# Designing a minibinder for a Moorena DUF928 protein

The target, a DUF928 domain-containing protein from unclassified Moorena: MPPTDSAPQKSNGSGSRGGCEQLPREWVTLLIPSTEVVAQTISGHPRFFWYFSEPVDVPIVFILVDTVEKEIIFETRIDSGQVGIISVEVPENSPELIANPPGLEEKDRKIYNWSVTLECDRENPPKTSYYRSWIERVSQSPELEQKLAVVGANTNSSTSELLHQQAIIYAEAGAWFDALDALYQAQAANPNDSSIRADFIALLEQVGLSRVAQ

The starting binder, 74 residues long: LNTEKYIKELEKAAHTGDLDEYKKLKKELLDEVDDAIEEAVEEGITDEELFELLSEKDDFIAIAANLDYWIKHR

A model of the two together, with the target as the first chain:
């Protein structure tokens, strides 16, 4: 079942790779719902989230890989990071993720791998801990489509309220990345709304990520 | 199937800087992973066991892609 040991506490247990040995082992926590399942999105250009427990003053490399074609489909490099949650969105000019229709056999499913790597020593292959997980794009069900259409038809909703309502629908549908992205954007649109922040924290707590929510 | 050993071998080859050797080893190890999975399927594994093997293969591919990135941008 699991897409491998991509959870931060499992992927970097005793084996930090590279020249970052003086930094906390759990520098990076991927915001994923489980190490036991492939988290889902309906988006062709999802946003990925992770958390830094300490300031990061070395480059961070994000890589998105099509594991079937064995190709990097999107890569980006960030010069540094501050404590807290950081994200990367696959830009519209990058290849979109292929959606798996219902009923596909396992051998035909497109599953992507994404990773966050700290470049502590650029002169050697990374000995730095790398954190990785999976993502699968699924077709949008008619039920989900209907629920989103109902919310989108409310012309009295502010941008943040619309996004907040969408996030609840995504979370109930198991669209993890879409739920996080909608809450992230809703909070940006209205930073003073404590109910948006509370739901963001609650979503993280439901999957055992309470320390990130603090 | 021992992908952790394969990963270490591939990382060592990336360190040497011999690109042809790295590419050759990567292909050989992936072929060995594919052969091991195919043999396990022929011997009758459960769907859960197959998923775990495919997950290990995908993990190897992801790590190799990170090494490819490092080689490309060093």
């Amino acid at each position: 079942m699991p897409p491998t040991d991509s959870a931060p506490q499992k992927s970097n247990g005793s084996g930090s790779r590279g020249g970052c040995e003086q930094l906390p082992r759990e520098w990076v926590t991927l915001l994923i719902p489980s190490t036991e399942v492939v988290a889902q999105t309906i988006s062709g250009h999802p946003r990925f989230f992770w958390y830094f427990s300490e300031p990061v003053d070395v480059p961070i490399v994000f890589i998105l890989v099509d594991t079937v074609e064995k190709e990097i489909i999107f890569e980006t490099r960030i010069d540094s990071g501050q404590v807290g949650i950081i994200s990367v969105e696959v830009p519209e000019n990058s290849p979109e993720l292929i959606a798996n229709p219902p009923g596909l056999e396992e051998k035909d499913r497109k599953i992507y791998n994404w990773s966050v790597t700290l470049e502590c020593d650029r002169e050697n292959p990374p000995k730095t801990s790398y954190y990785r997980s999976w993502i699968e794009r699924v077709s949008q069900s008619p039920e989900l489509e209907q629920k989103l259409a109902v919310v989108g038809a409310n012309t009295n909703s502010s941008t943040s309220e619309l996004l907040h309502q969408q996030a609840i629908i995504y979370a109930e549908a198991g669209a993890w990345f879409d739920a996080l992205d909608a809450l992230y954007q809703a909070q940006a649109a209205n930073p003073n709304d404590s109910s948006i922040r509370a739901d963001f924290i609650a979503l993280l707590e439901q999957v055992g990520l309470s320390r990130v929510a603090q | 199937l021992n992908t952790e050993k394969y990963i270490k071998e591939l990382e060592k080859a990336a360190h040497t800087g011999d690109l042809d050797e790295y590419k050759k080893l990567k292909k050989e190890l992936l072929d060995e992973v594919d052969d091991a999975i195919e043999e396990a399927v022929e011997e009758g594994i459960t769907d859960e066991e197959l998923f775990e093997l495919l997950s290990e293969k995908d993990d190897f591919i992801a790590i190799a892609a990170n090494l490819d990135y490092w080689i490309k941008h060093r």

The binder lays its third helix across a target sheet bearing Val61, Ile63, Ile72, Glu75, Arg132 and Trp134, and also reaches the target loop from Arg122 to Pro126. All structures and outcomes here are computed predictions, unverified by experiment. Each mutant is compared with the parent sequence, the best binder up to that point.

## I7L+D59K+A65S

If the binder carried I7L+D59K+A65S, would binding get stronger? No, it is predicted to weaken sharply, and no reliable complex emerges. Lys59 puts a positive charge where aspartate pairs with target Arg132, while Ser65 brings a hydroxyl to nonpolar target Val65 and Ile72. Either could hurt; binder Ile7 only grazes the target.

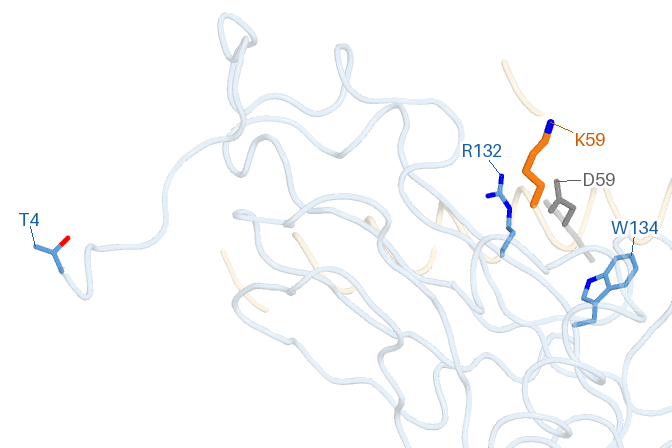
D59K near target Arg132 and Trp134, with the old side chain gray, the new orange and target residues blue. Here and below, any dashes link polar atoms that lie close in one sampled model; some don't hold up in repeat predictions, and the text doesn't count them.

## E11R+L54A+I63V

Would E11R+L54A+I63V be worth keeping? Yes, predicted binding improves, and this becomes the parent sequence. Glu11, in helix 1, hardly reaches the target, whereas Arg11 hydrogen-bonds to the backbone of target Pro125 and Pro126 and lies against Lys127. Binder position 54 has no lasting contact, and Val63 loses isoleucine's packing on target Tyr130. Arginine is the likeliest contributor, though it is not tested alone.

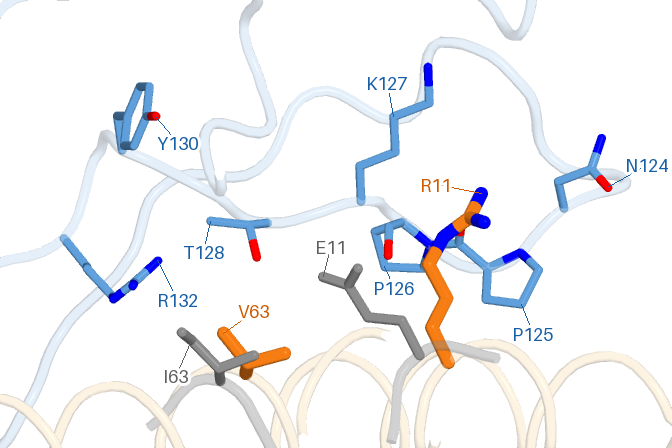
E11R and I63V near target Pro125, Pro126, Lys127 and Tyr130.

## A14D+D59E+Y69H

Is A14D+D59E+Y69H better, worse or the same? Much worse, the model predicts. Glu59 keeps the salt bridge to target Arg132, and His69 still meets target Val61 and Ile63. But Asp14 loosens alanine's contact with target Pro125, the binder shifts, and its Arg11 loses the loop hydrogen bonds.

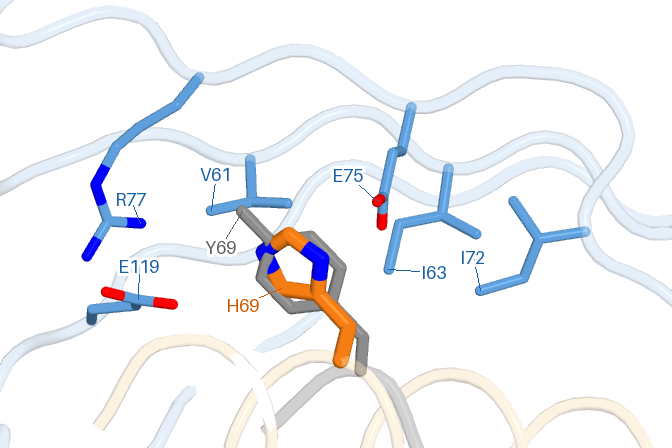
Y69H near target Val61, Ile63 and Glu75.

## D58M

Is binding with D58M stronger or weaker? Neither; it is predicted to be about equal. Methionine rests on target Thr67 and Trp134 just as aspartate does, so the charge seems dispensable in this parent sequence. Asp58 stays.

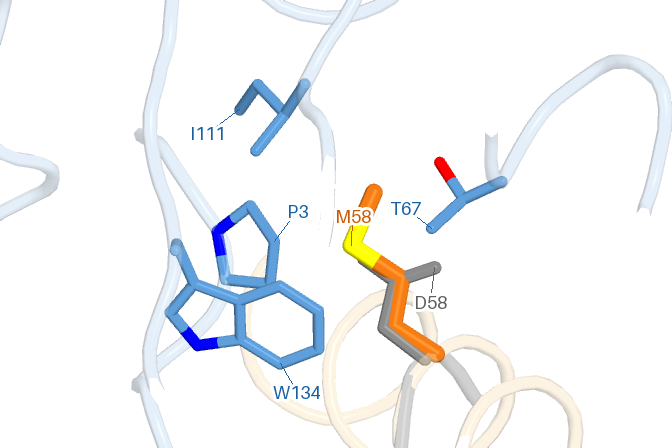
D58M beside target Thr67 and Trp134.

## N66Q+L67N+H73F

Assume N66Q+L67N+H73F is introduced. Is binding predicted to drop? Yes, steeply, with no dependable placement of the binder. Binder Asn66 hydrogen-bonds to target Ser115 and Thr117, Leu67 covers the target's loop prolines, and His73 hydrogen-bonds to target Glu75. The replacements respectively lengthen a side chain, add polarity and remove a hydrogen-bonding group; their effects cannot be separated.

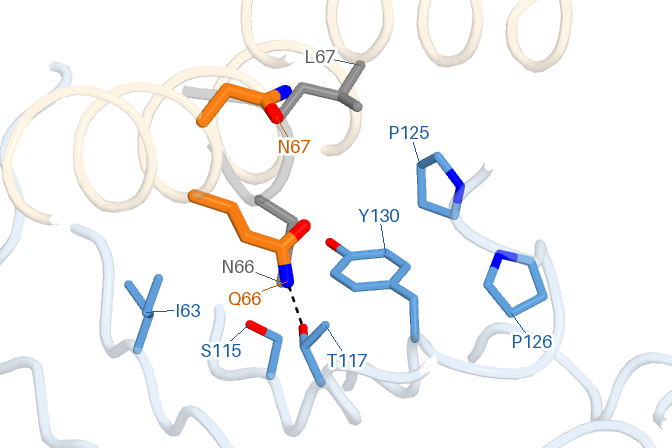
N66Q and L67N near target Ser115, Thr117, Pro125 and Pro126.

## D47E

Would D47E strengthen binding? No, predicted binding stays about the same, and the replacement is not kept. Neither acid has a steady target contact. A salt bridge appears between binder Asp59 and target Lys10, without evident benefit.

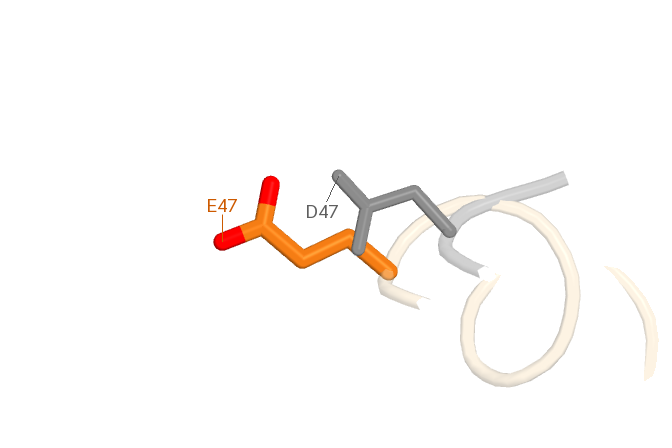
D47E, with no target residue close enough to draw.

## A65R

If A65R were adopted, would it be worth keeping? No, predicted binding declines severely, and the model cannot place the binder with confidence. Binder Ala65 nestles against target Val65 and Ile72, a nonpolar spot that probably has no room for a long, charged side chain.

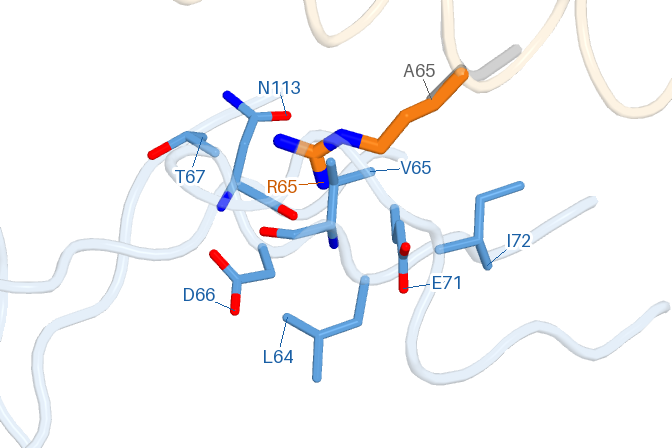
A65R laid onto the parent pose, near target Val65 and Ile72.

## K8I+D58I+W70Y

How does K8I+D58I+W70Y compare with the parent sequence? Its predicted binding is worse. Binder position 8 has no steady contact, and Ile58 keeps aspartate's packing. Tyr70 still lies on the loop but trades tryptophan's hydrogen bonds to the backbone of target Arg122 and Asn124 for one to Glu123. Binder Leu67 also leaves the prolines, suggesting a poorer loop fit.

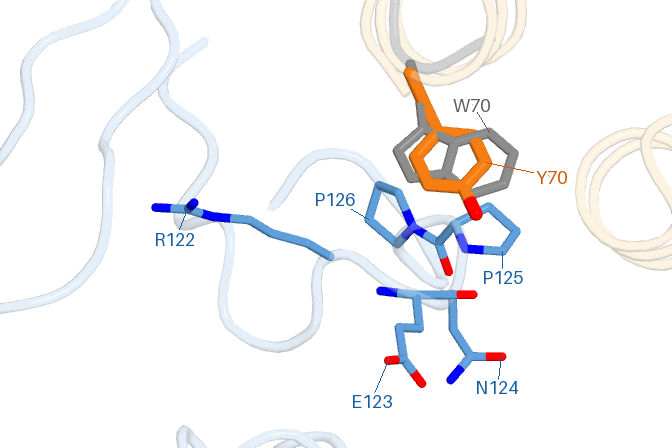
W70Y beside the target loop from Arg122 to Pro126.

## R11E+D58Q+Y69R

Stronger or weaker with R11E+D58Q+Y69R? Far weaker, by prediction. Gln58 adds a hydrogen bond to target Thr67, and Arg69 forms salt bridges with target Glu75 and Glu119. However, Glu11 gives up arginine's hold on the loop, the binder moves, and its Leu67 leaves the prolines. The new polar contacts apparently cannot compensate.

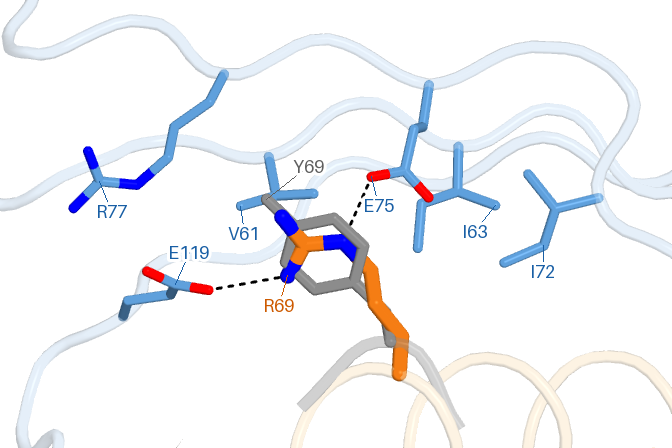
Y69R near target Val61, Ile63, Glu75 and Glu119.

## E4K+A14M+W70Y

Does E4K+A14M+W70Y lower predicted binding? Yes, it drops. Binder position 4 has no steady contact, and Met14, like alanine, touches target Pro125. In a shifted pose, Tyr70 lies against target Thr117, Glu119 and Pro126 without tryptophan's hydrogen bonds. Both tyrosine mutants suggest that tryptophan suits the loop better, though neither isolates it.

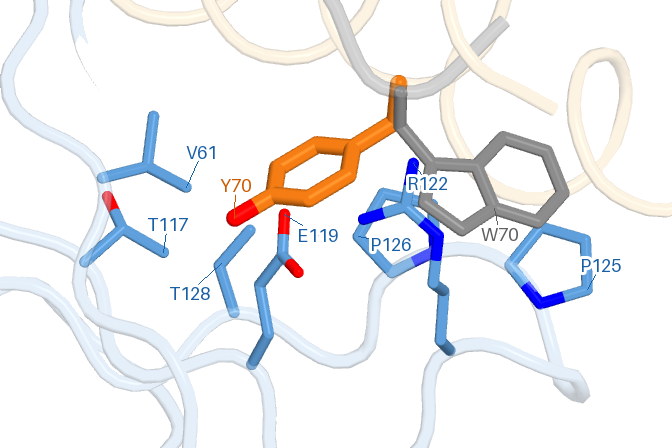
W70Y near target Thr117, Glu119 and Pro126.

## S55D

If the binder carried S55D, would binding get stronger? Yes, it is predicted to strengthen, and this mutant becomes the parent sequence. Serine simply rests on target Trp134, while aspartate makes a salt bridge and a backbone hydrogen bond with target Arg132, whose positive charge suits a second acid alongside binder Asp59. Binder Asp58 also gains a backbone hydrogen bond with target Asn113, and binder Asp34 pairs with target Lys70.

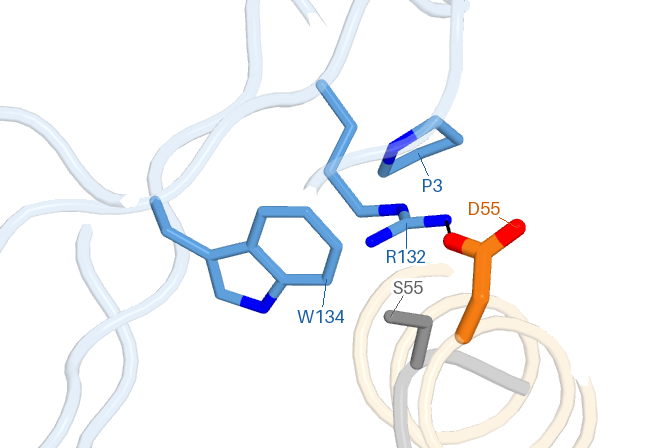
S55D beside target Arg132 and Trp134.

## A14K+F51L+K57F

Is A14K+F51L+K57F worth adopting? No, predicted binding falls heavily, leaving no trustworthy pose. Lys14 adds bulk and charge near target Pro125, and Leu51 removes an aromatic partner of target Trp134. Phe57 eliminates a positive charge close to target Lys70, but any relief is evidently outweighed.

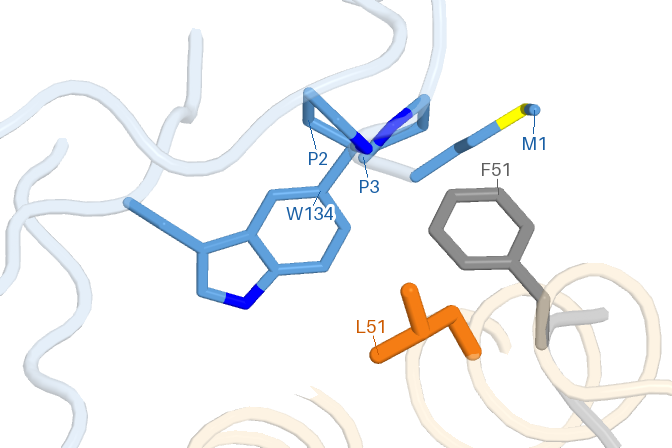
F51L laid onto the parent pose, near target Pro3 and Trp134.

## F51L+D55E+L67Q

Is F51L+D55E+L67Q better, worse or the same? Far worse in the model. The binder shifts: Leu51 no longer packs on target Trp134, the longer Glu55 misses target Arg132, and polar Gln67 leaves target Pro125. With contacts lost at both ends of the site, no single replacement can be blamed.

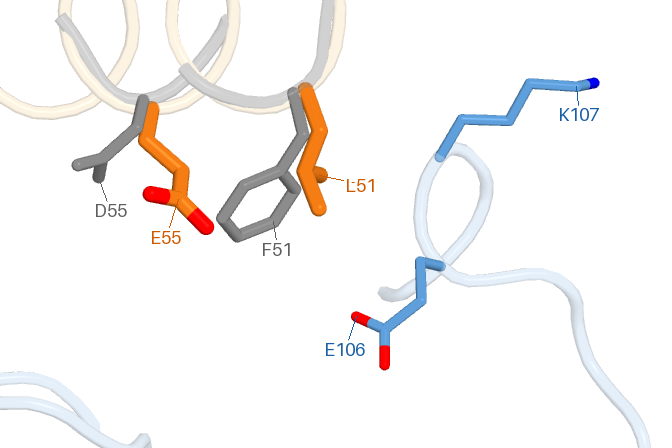
D55E and F51L near target Glu106 and Lys107, with the old binder laid onto the new pose.

## D58M alongside Asp55

Is binding with D58M now stronger or weaker? Weaker, the model predicts. Methionine again packs on target Thr67 and Trp134, but the aspartate it replaces now has hydrogen bonds with target Asn113 and Trp134. Losing them probably explains why a previously neutral replacement carries a cost.

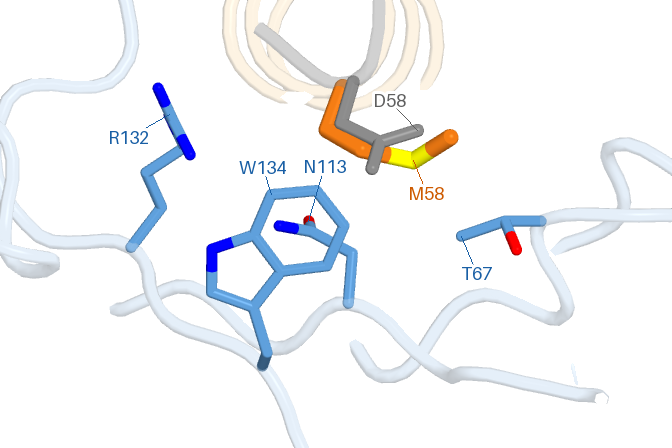
D58M near target Thr67, Asn113 and Trp134.

## D55Q

Assume D55Q is introduced. Is binding predicted to drop? Yes. Neutral glutamine leans on target Trp134 and forfeits both bonds with target Arg132, while binder Asp58 loses its link to target Asn113. Polarity alone seems insufficient here.

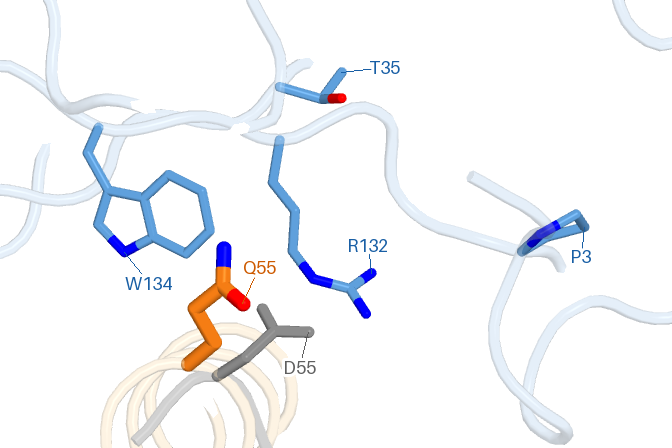
D55Q beside target Arg132 and Trp134.

## L30A

Would L30A strengthen binding? No, predicted binding barely changes, so leucine stays. Alanine at this helix 2 position still touches target Lys70, suggesting that leucine's extra bulk adds little.

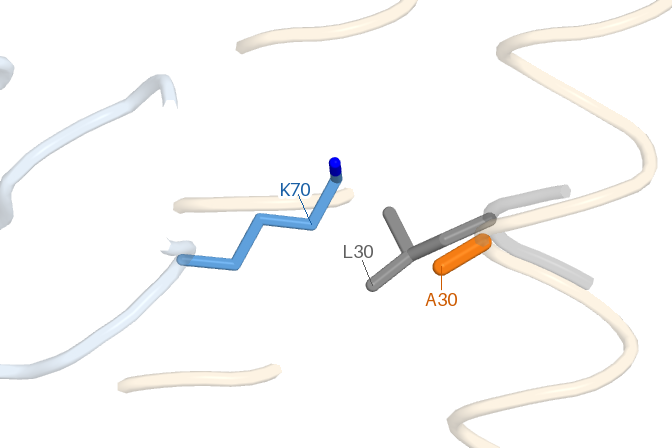
L30A beside target Lys70.

## I61Y

Would I61Y be worth keeping? No, predicted binding declines greatly. Tyrosine retains isoleucine's contact with target Lys70 and adds Thr67, but binder Asp58 loses its bond with target Asn113. The ring may disturb the helix's seating, though the contacts do not fully explain so large a loss.

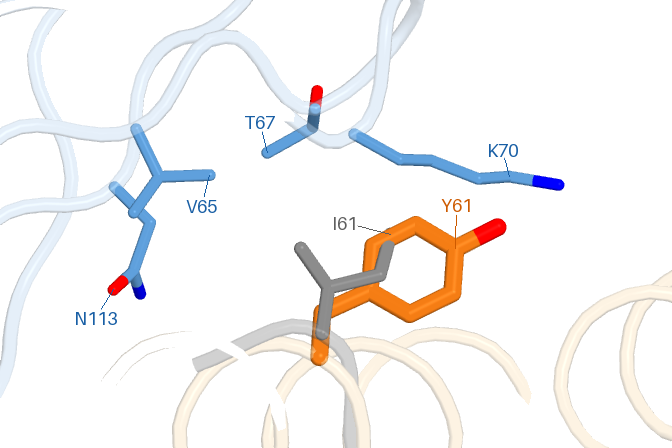
I61Y among target Val65, Thr67, Lys70 and Asn113.

## What this target wants

The best design carries E11R+L54A+S55D+I63V and is predicted to bind far better than the start, with a confidently modelled interface.

Its sequence: LNTEKYIKELRKAAHTGDLDEYKKLKKELLDEVDDAIEEAVEEGITDEELFELADEKDDFIAVAANLDYWIKHR

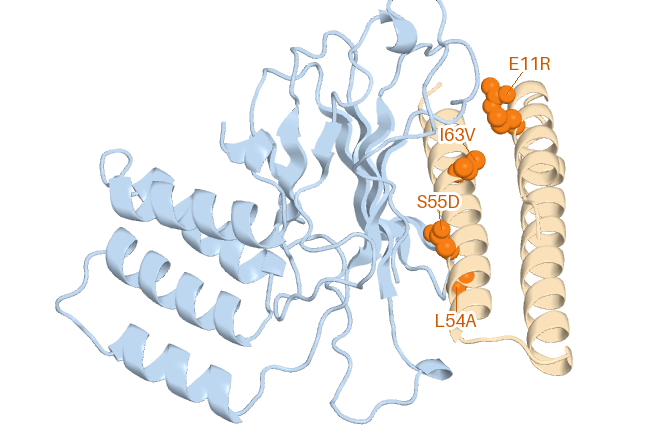
The final complex, with the target pale blue, the binder pale orange and side chains that differ from the start as orange spheres.

The predictions favor aspartates at binder positions 55 and 59 facing target Arg132, with binder Asp58 bonding to target Asn113 and Trp134. They favor a small side chain at binder position 65, against target Ile72, and isoleucine over tyrosine at 61.

Evidence from combined replacements is less certain. It supports binder Arg11 and Trp70 for hydrogen bonds to the target's loop backbone, and nonpolar Leu67 against its prolines. It also favors keeping binder Phe51 on target Trp134, binder Tyr69 over target Val61 and Ile63, and the binder's hydrogen-bonding Asn66 and His73.

The predictions argue against bulky residues at binder positions 61 and 65, against removing the acids at 55 and 58, and against gaining polar contacts at the expense of the loop. Binder positions 30 and 47 tolerate the replacements tried.